# Designing a minibinder for acyl-CoA-binding protein

The target is acyl-CoA-binding protein from a Flavobacteriaceae bacterium.

Target sequence: MYITEVDLNRDFTSAVHFVNSYKEPIQPDILLRLYAYYRVASQNTSHSKKSEEPIIKAFKFNAILQVLHMDSAEAKKNYVELVREEFDFNKS

Starting binder: SEEILKELLENIKIIKEEIEKVKKTNKELGEIAWKIFKENIGNLEIVKKAFEGKSEKGKQKILKVIQILKLILLKNNPELIEKLRQ

Predicted structure:
């Protein structure tokens, strides 16, 4: 449970950094869920990147659709929870 | 919204094309994916109806089928998995 938005944002930022620094393979389903939570949490803050393969864009779009109902705070909470559940986040 | 449905239908076409590629290189896996695709989302009018209607179960079924097809397509193509991290 998060008492303040500052605490949530701190945990979210730390979890994102953890995932970006993680060097081992990540299950594709977990990667796409993390991506989708990140996109909803960020409220479309990223611009179009160089063209991705169409199939990768399709997978990412489908993942976003599954969580599109969430607001930003909910997406941040789910991102952090997923990282804690699937990785040894506090033990690394 | 209309833009979400439009992009979903375009992505279904992309998934179909990817299944066709898999059938050429891994016939058994490609045929499994093709059967799932054709039986569940190959008729785009059924997909449109699910997303334009009030049927949450219909929408959830379509999204679950796409997720299953995604997992099948990624299973034997680890290069795609690496691209997901970028």
């Amino acid at each position: 449970m998060y008492i303040t938005e500052v605490d949530l944002n701190r945990d979210f930022t730390s979890a994102v950094h953890f995932v970006n620094s993680y060097k081992e393979p990540i299950q594709p389903d977990i990667l796409l869920r993390l991506y989708a939570y990140y996109r909803v949490a960020s409220q479309n803050t990223s611009h179009s990147k160089k063209s991705e393969e169409p199939i990768i864009k399709a997978f990412k779009f489908n993942a976003i659709l599954q969580v599109l109902h969430m607001d930003s705070a909910e997406a941040k909470k789910n991102y952090v929870e997923l990282v804690r559940e699937e990785f040894d986040f506090n033990k690394s | 919204s209309e833009e979400i449905l439009k992009e979903l239908l375009e992505n279904i076409k992309i998934i179909k094309e990817e299944i066709e590629k898999v059938k050429k290189t891994n016939k058994e896996l490609g045929e499994i994916a093709w059967k799932i695709f054709k039986e569940n989302i190959g008729n785009l009018e059924i997909v449109k109806k699910a997303f334009e209607g009030k049927s949450e179960k219909g929408k959830q079924k379509i999204l679950k089928v796409i997720q299953i097809l995604k997992l099948i397509l990624l299973k034997n193509n680890p290069e795609l998995i690496e691209k997901l991290r970028q």

All structures and binding changes here are computational predictions, not experimental observations.

## Candidate 1

What does the mutation K70R, in the binder's fourth helix, do to binding?

Result: Predicted affinity rises, and K70R enters the baseline. Like lysine, Arg70 forms a salt bridge with target Asp29 and rests against Leu32 and Phe59. The contacts alone do not explain the gain, though arginine's broad, flat tip may fit this mixed charged and nonpolar patch better.

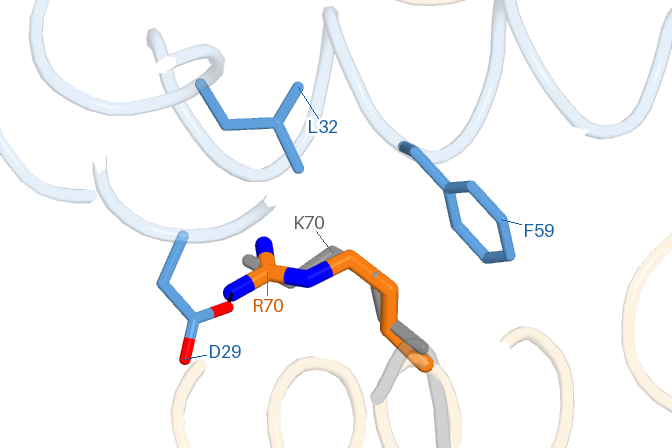
K70R beside Asp29, Leu32 and Phe59, with the old side chain gray, the new one orange and target residues blue. Dashes in these pictures mark polar contacts in a single prediction; the text goes by what most predictions agree on, which may be fewer bonds.

## Candidate 2

How does the baseline respond to E7Y, E18S, L80E and K83A?

Result: Predicted binding is far weaker, so the baseline stays. No reliable pose emerges. In the baseline, binder Leu80 covers target Ile55 and Ile56, while binder Lys83 pairs with target Glu53. Placing a charge against those isoleucines and removing the salt bridge could both be costly, but neither mutation is tested alone.

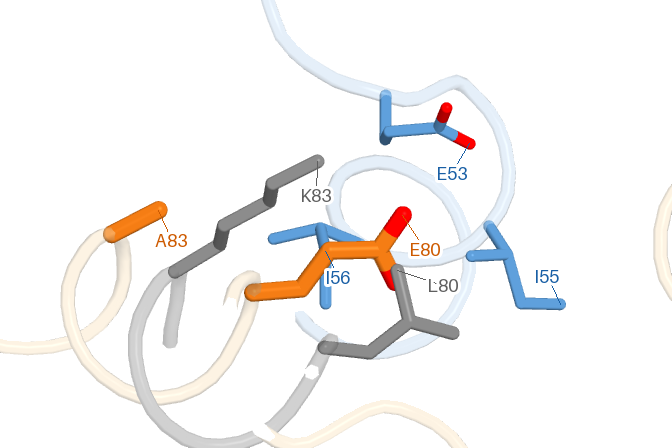
L80E and K83A near target Glu53, Ile55 and Ile56.

## Candidate 3

What follows from combining L8V, N11F, K83S and L84F?

Result: The set is expected to hurt greatly and is dropped. Its placement on the target is uncertain. Serine cannot keep the binder's salt bridge to target Glu53, and phenylalanine may crowd the space that binder Leu84 fills among target Pro28, Leu32, Ile56 and Phe59.

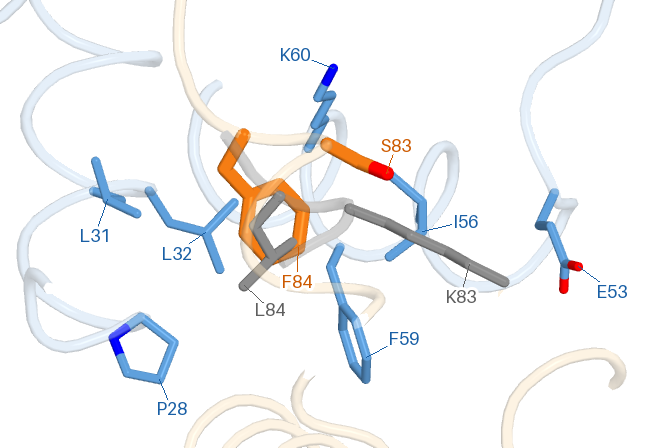
L84F and K83S with target residues including Pro28, Leu32, Glu53 and Ile56.

## Candidate 4

Do I4E, E39A, I66F and Q67A together help or hurt?

Result: Predicted affinity falls sharply, and the baseline stands. Binder positions 4 and 66 still touch target Leu65 and Asn62, respectively, but Glu4 brings a charge to a nonpolar neighbor. Binder Ala67 cannot hydrogen-bond to target Gln66 as glutamine did, and the salt bridge from binder Arg70 to target Asp29 disappears. Any of these may contribute; position 39 makes no lasting target contact.

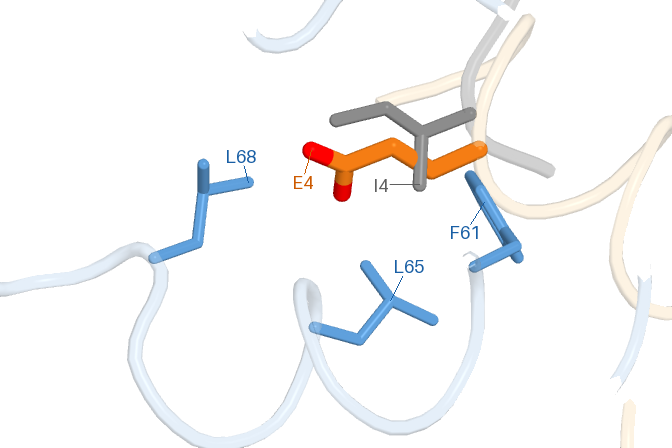
I4E beside target Phe61, Leu65 and Leu68.

## Candidate 5

What is the effect of I4L, L63Y, Q67D and I81R?

Result: The combination is predicted to boost binding and becomes the baseline. In the binder's first helix, Leu4 reaches target Phe61 and Leu68 as well as Leu65. In the fourth, Tyr63 keeps leucine's contacts with target Leu65 and Gln66 and adds a backbone hydrogen bond with Asn62. Binder Asp67 hydrogen-bonds to both Asn62 and Gln66, where glutamine reached only Gln66. Binder Arg81 still lies against target Pro28.

Wider nonpolar coverage and extra hydrogen bonds plausibly explain the gain, though no single mutation can be credited.

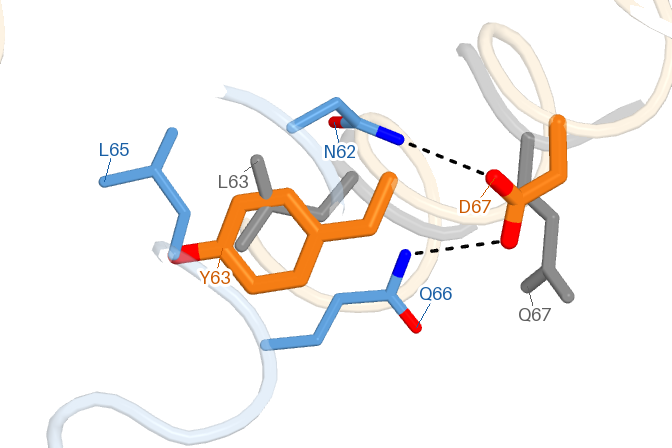
L63Y and Q67D with target Asn62, Leu65 and Gln66.

## Candidate 6

How does a candidate with L4I, N11F, Y63M and K83W fare?

Result: Predicted affinity is much lower, and the mutations are discarded. Without a dependable pose, the cause is unclear. The set replaces binder Leu4 and Tyr63, both of which touch target Leu65, puts a bulky ring near target Ala58, and removes the positive charge facing target Glu53.

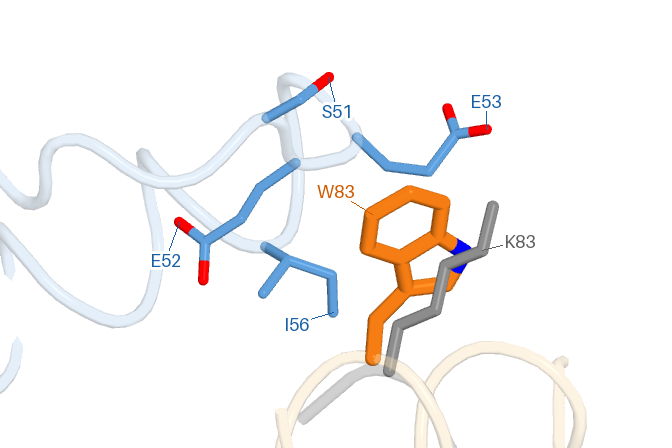
K83W near target Ser51, Glu52, Glu53 and Ile56.

## Candidate 7

What happens with E7L, I66R, D67N and L84I?

Result: They are predicted to diminish binding severely and are not kept. The modelled complex is too uncertain to give new contacts. Asparagine may alter binder position 67's hydrogen bonds to target Asn62 and Gln66. Isoleucine branches closer to the backbone than binder Leu84 and may fit less well against target Pro28, Leu32 and Ile56.

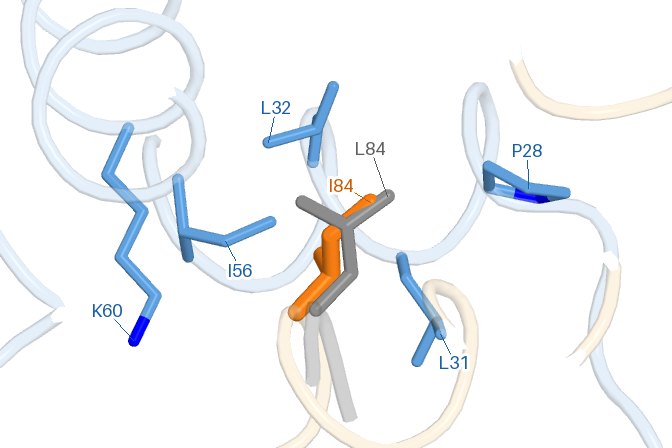
L84I among target Pro28, Leu31, Leu32, Ile56 and Lys60.

## Candidate 8

Where do L8S, E18L, L80F and R85V take predicted affinity?

Result: It falls steeply, leaving the baseline in place. No trustworthy pose is found. Binder Arg85 hydrogen-bonds to the backbone of target Tyr22 and Glu24, which valine's side chain cannot do. Binder Phe80 might also be too large beside target Ile55 and Ile56.

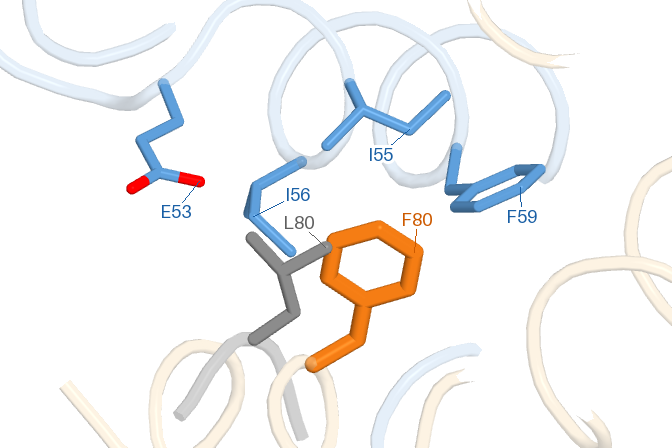
L80F with target Glu53, Ile55, Ile56 and Phe59.

## Candidate 9

How do E7F, L8D, E18D and D67S affect the design?

Result: Predicted binding is much weaker, and the candidate is set aside. Its binding position is unresolved. Binder Asp8 puts a charge where leucine grazed target Phe61 and Leu65, and binder Ser67 may be too short to reach both target Asn62 and Gln66.

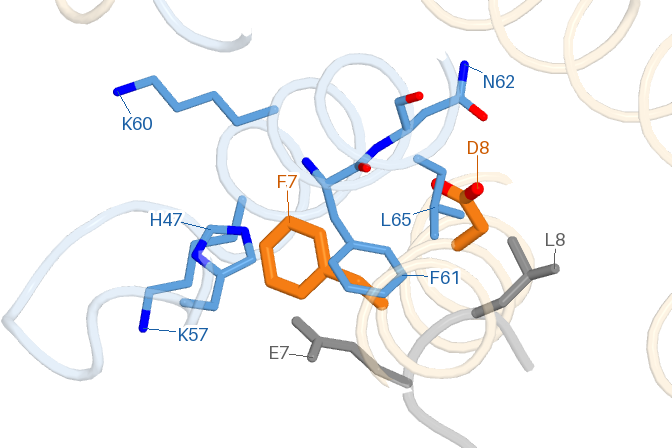
E7F and L8D, laid onto the earlier design's pose, near target residues including Lys60, Phe61 and Leu65.

## Candidate 10

What does D67Y do by itself?

Result: It is expected to hurt substantially, so Asp67 stays. Binder Tyr67 touches and hydrogen-bonds to target Asp29, giving up the bonds to Asn62 and Gln66. Binder Tyr63 switches its backbone hydrogen bond from Asn62 to Gln66, and binder Leu4 loses target Leu65 and Leu68. The large ring appears to unsettle this end of the interface, at a cost its new bond does not repay.

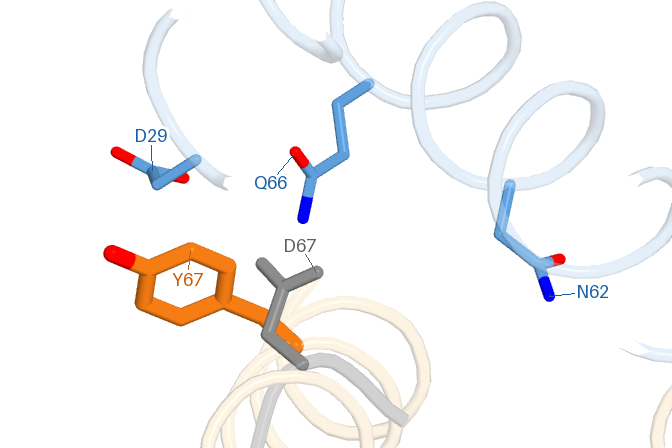
D67Y with target Asp29, Asn62 and Gln66.

## Candidate 11

What comes of I14V, E18F, E45D and I62V?

Result: Predicted affinity is about the same, and the baseline is retained. Binder Val14 and Phe18 preserve the contacts with target Pro54 and Ile55. Binder Asp45 has no stable target contact, and Val62 only brushes target Asn62. Binder Leu8 and Ile15 gain nonpolar contacts while Leu74 loses target Pro28, changes that may offset each other.

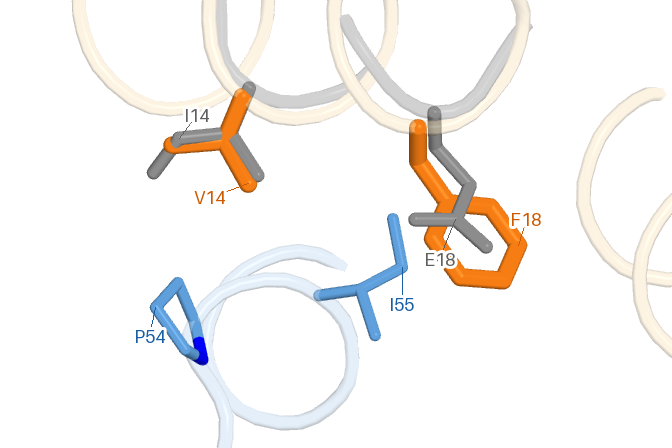
I14V and E18F beside target Pro54 and Ile55.

## Candidate 12

Does P78K, in the binder's fifth helix, change binding?

Result: Predicted binding is essentially unchanged, and the mutation is not adopted. Neither proline nor lysine consistently touches the target here. Binder Ile15 and Ile66 pick up target Phe59, while binder Leu74 loses target Pro28, with no evident net benefit.

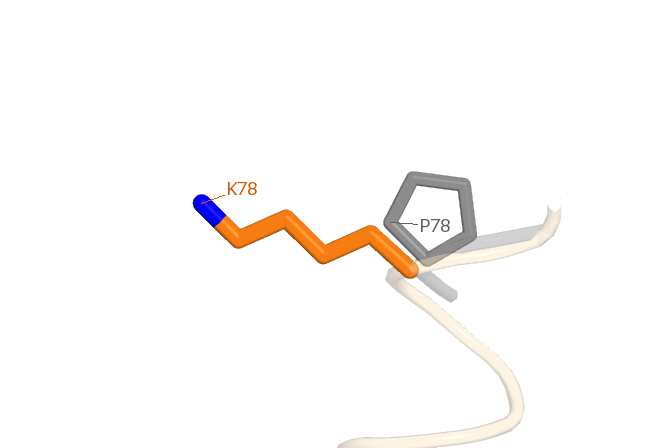
P78K, with no target residue close enough to be drawn.

## Candidate 13

What does E18F do alone?

Result: Predicted affinity holds level, so Glu18 remains. Both side chains lie against target Ile55, and the surrounding contacts shift as they do with P78K. Position 18 may be too exposed for a nonpolar ring to add much.

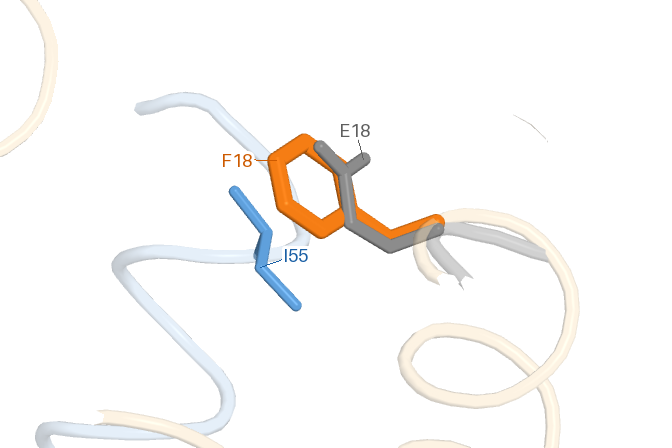
E18F next to target Ile55.

## Candidate 14

How does R70L compare with the baseline?

Result: Predicted affinity is lower, and Arg70 is kept. Binder Leu70 retains target Phe59 but no longer reaches Leu32, and binder Tyr63 loses its backbone hydrogen bond with target Asn62. This baseline shows no salt bridge from Arg70 to target Asp29, so lost reach may matter more than lost charge.

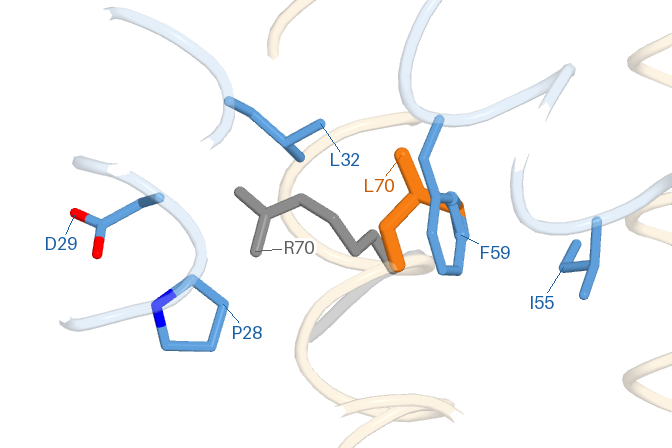
R70L with target Pro28, Asp29, Leu32, Ile55 and Phe59.

## Candidate 15

What is the outcome of R70I?

Result: It is predicted to diminish binding, and the baseline stands. Binder Ile70 touches target Phe59 and Asn62 but misses Leu32. Binder Leu8 and Phe51 gain nonpolar contacts, yet Tyr63 and Arg85 lose hydrogen bonds to target Asn62 and Glu24, respectively. As with leucine, the side chain seems too short.

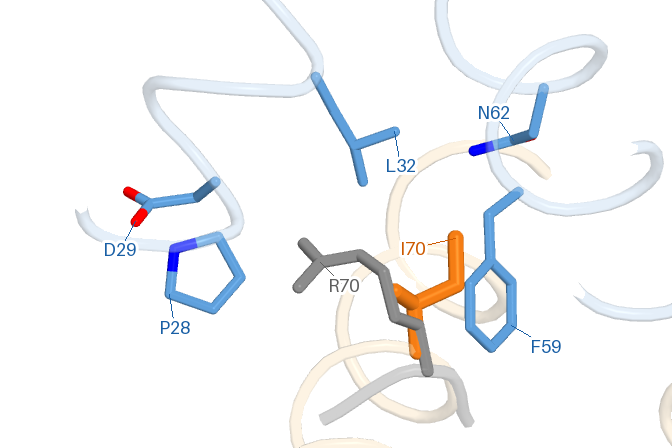
R70I with target Pro28, Asp29, Leu32, Phe59 and Asn62.

## Candidate 16

How does I14V fare alone?

Result: Predicted affinity is effectively unchanged, and Ile14 stays. Binder Val14 still touches target Pro54 and Ile55, suggesting that isoleucine's extra carbon adds little.

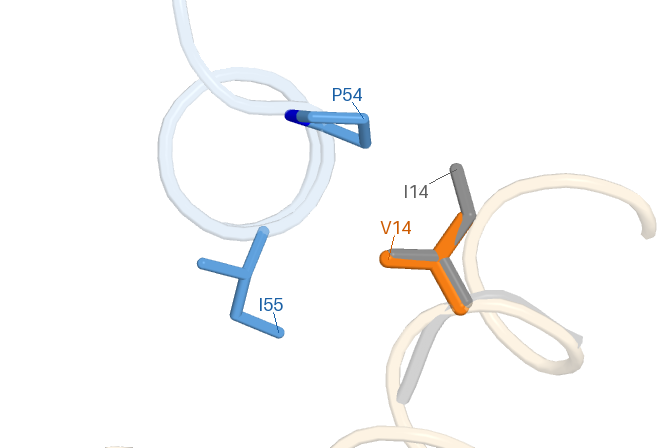
I14V against target Pro54 and Ile55.

## What the target wants from a binder

The best design is candidate 5, carrying I4L, L63Y, Q67D, K70R and I81R. Its interface is modelled with confidence, and its predicted binding is far stronger than the starting binder's.

Final binder: SEELLKELLENIKIIKEEIEKVKKTNKELGEIAWKIFKENIGNLEIVKKAFEGKSEKGKQKIYKVIDILRLILLKNNPELREKLRQ

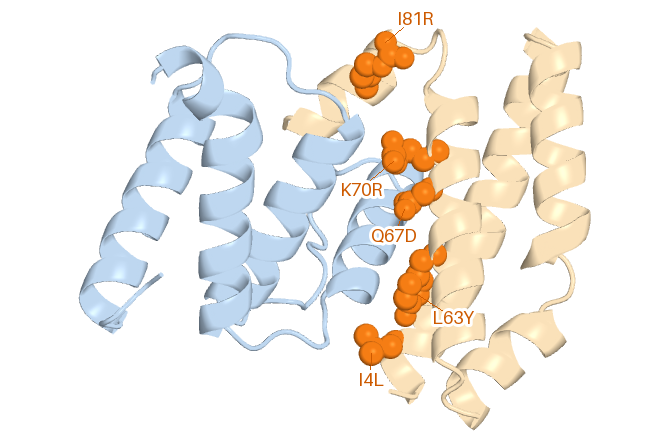
The final complex, with the target pale blue, the binder pale orange and side chains that differ from the start as orange spheres.

The predictions favor nonpolar coverage supported by well-placed polar bonds. Binder Leu4 covers target Phe61, Leu65 and Leu68, while binder Leu73, Leu74, Leu80 and Leu84 cover the patch formed by target Pro28, Leu32, Ile55, Ile56 and Phe59. Binder Tyr63 and Asp67 engage target Asn62 and Gln66, Lys83 pairs with target Glu53, and Arg85 bonds to the backbone of target Tyr22 and Glu24. Support for most of these comes from contacts and grouped mutations.

Single mutations give firmer guidance. The predictions favor long, positively charged arginine at binder position 70 over lysine, leucine or isoleucine, and compact aspartate at 67 over tyrosine. They tolerate valine at 14, phenylalanine at 18 and lysine at 78. More tentatively, they argue against placing negative charges on the target's nonpolar patches, reshaping Leu84, or removing Lys83 or Arg85.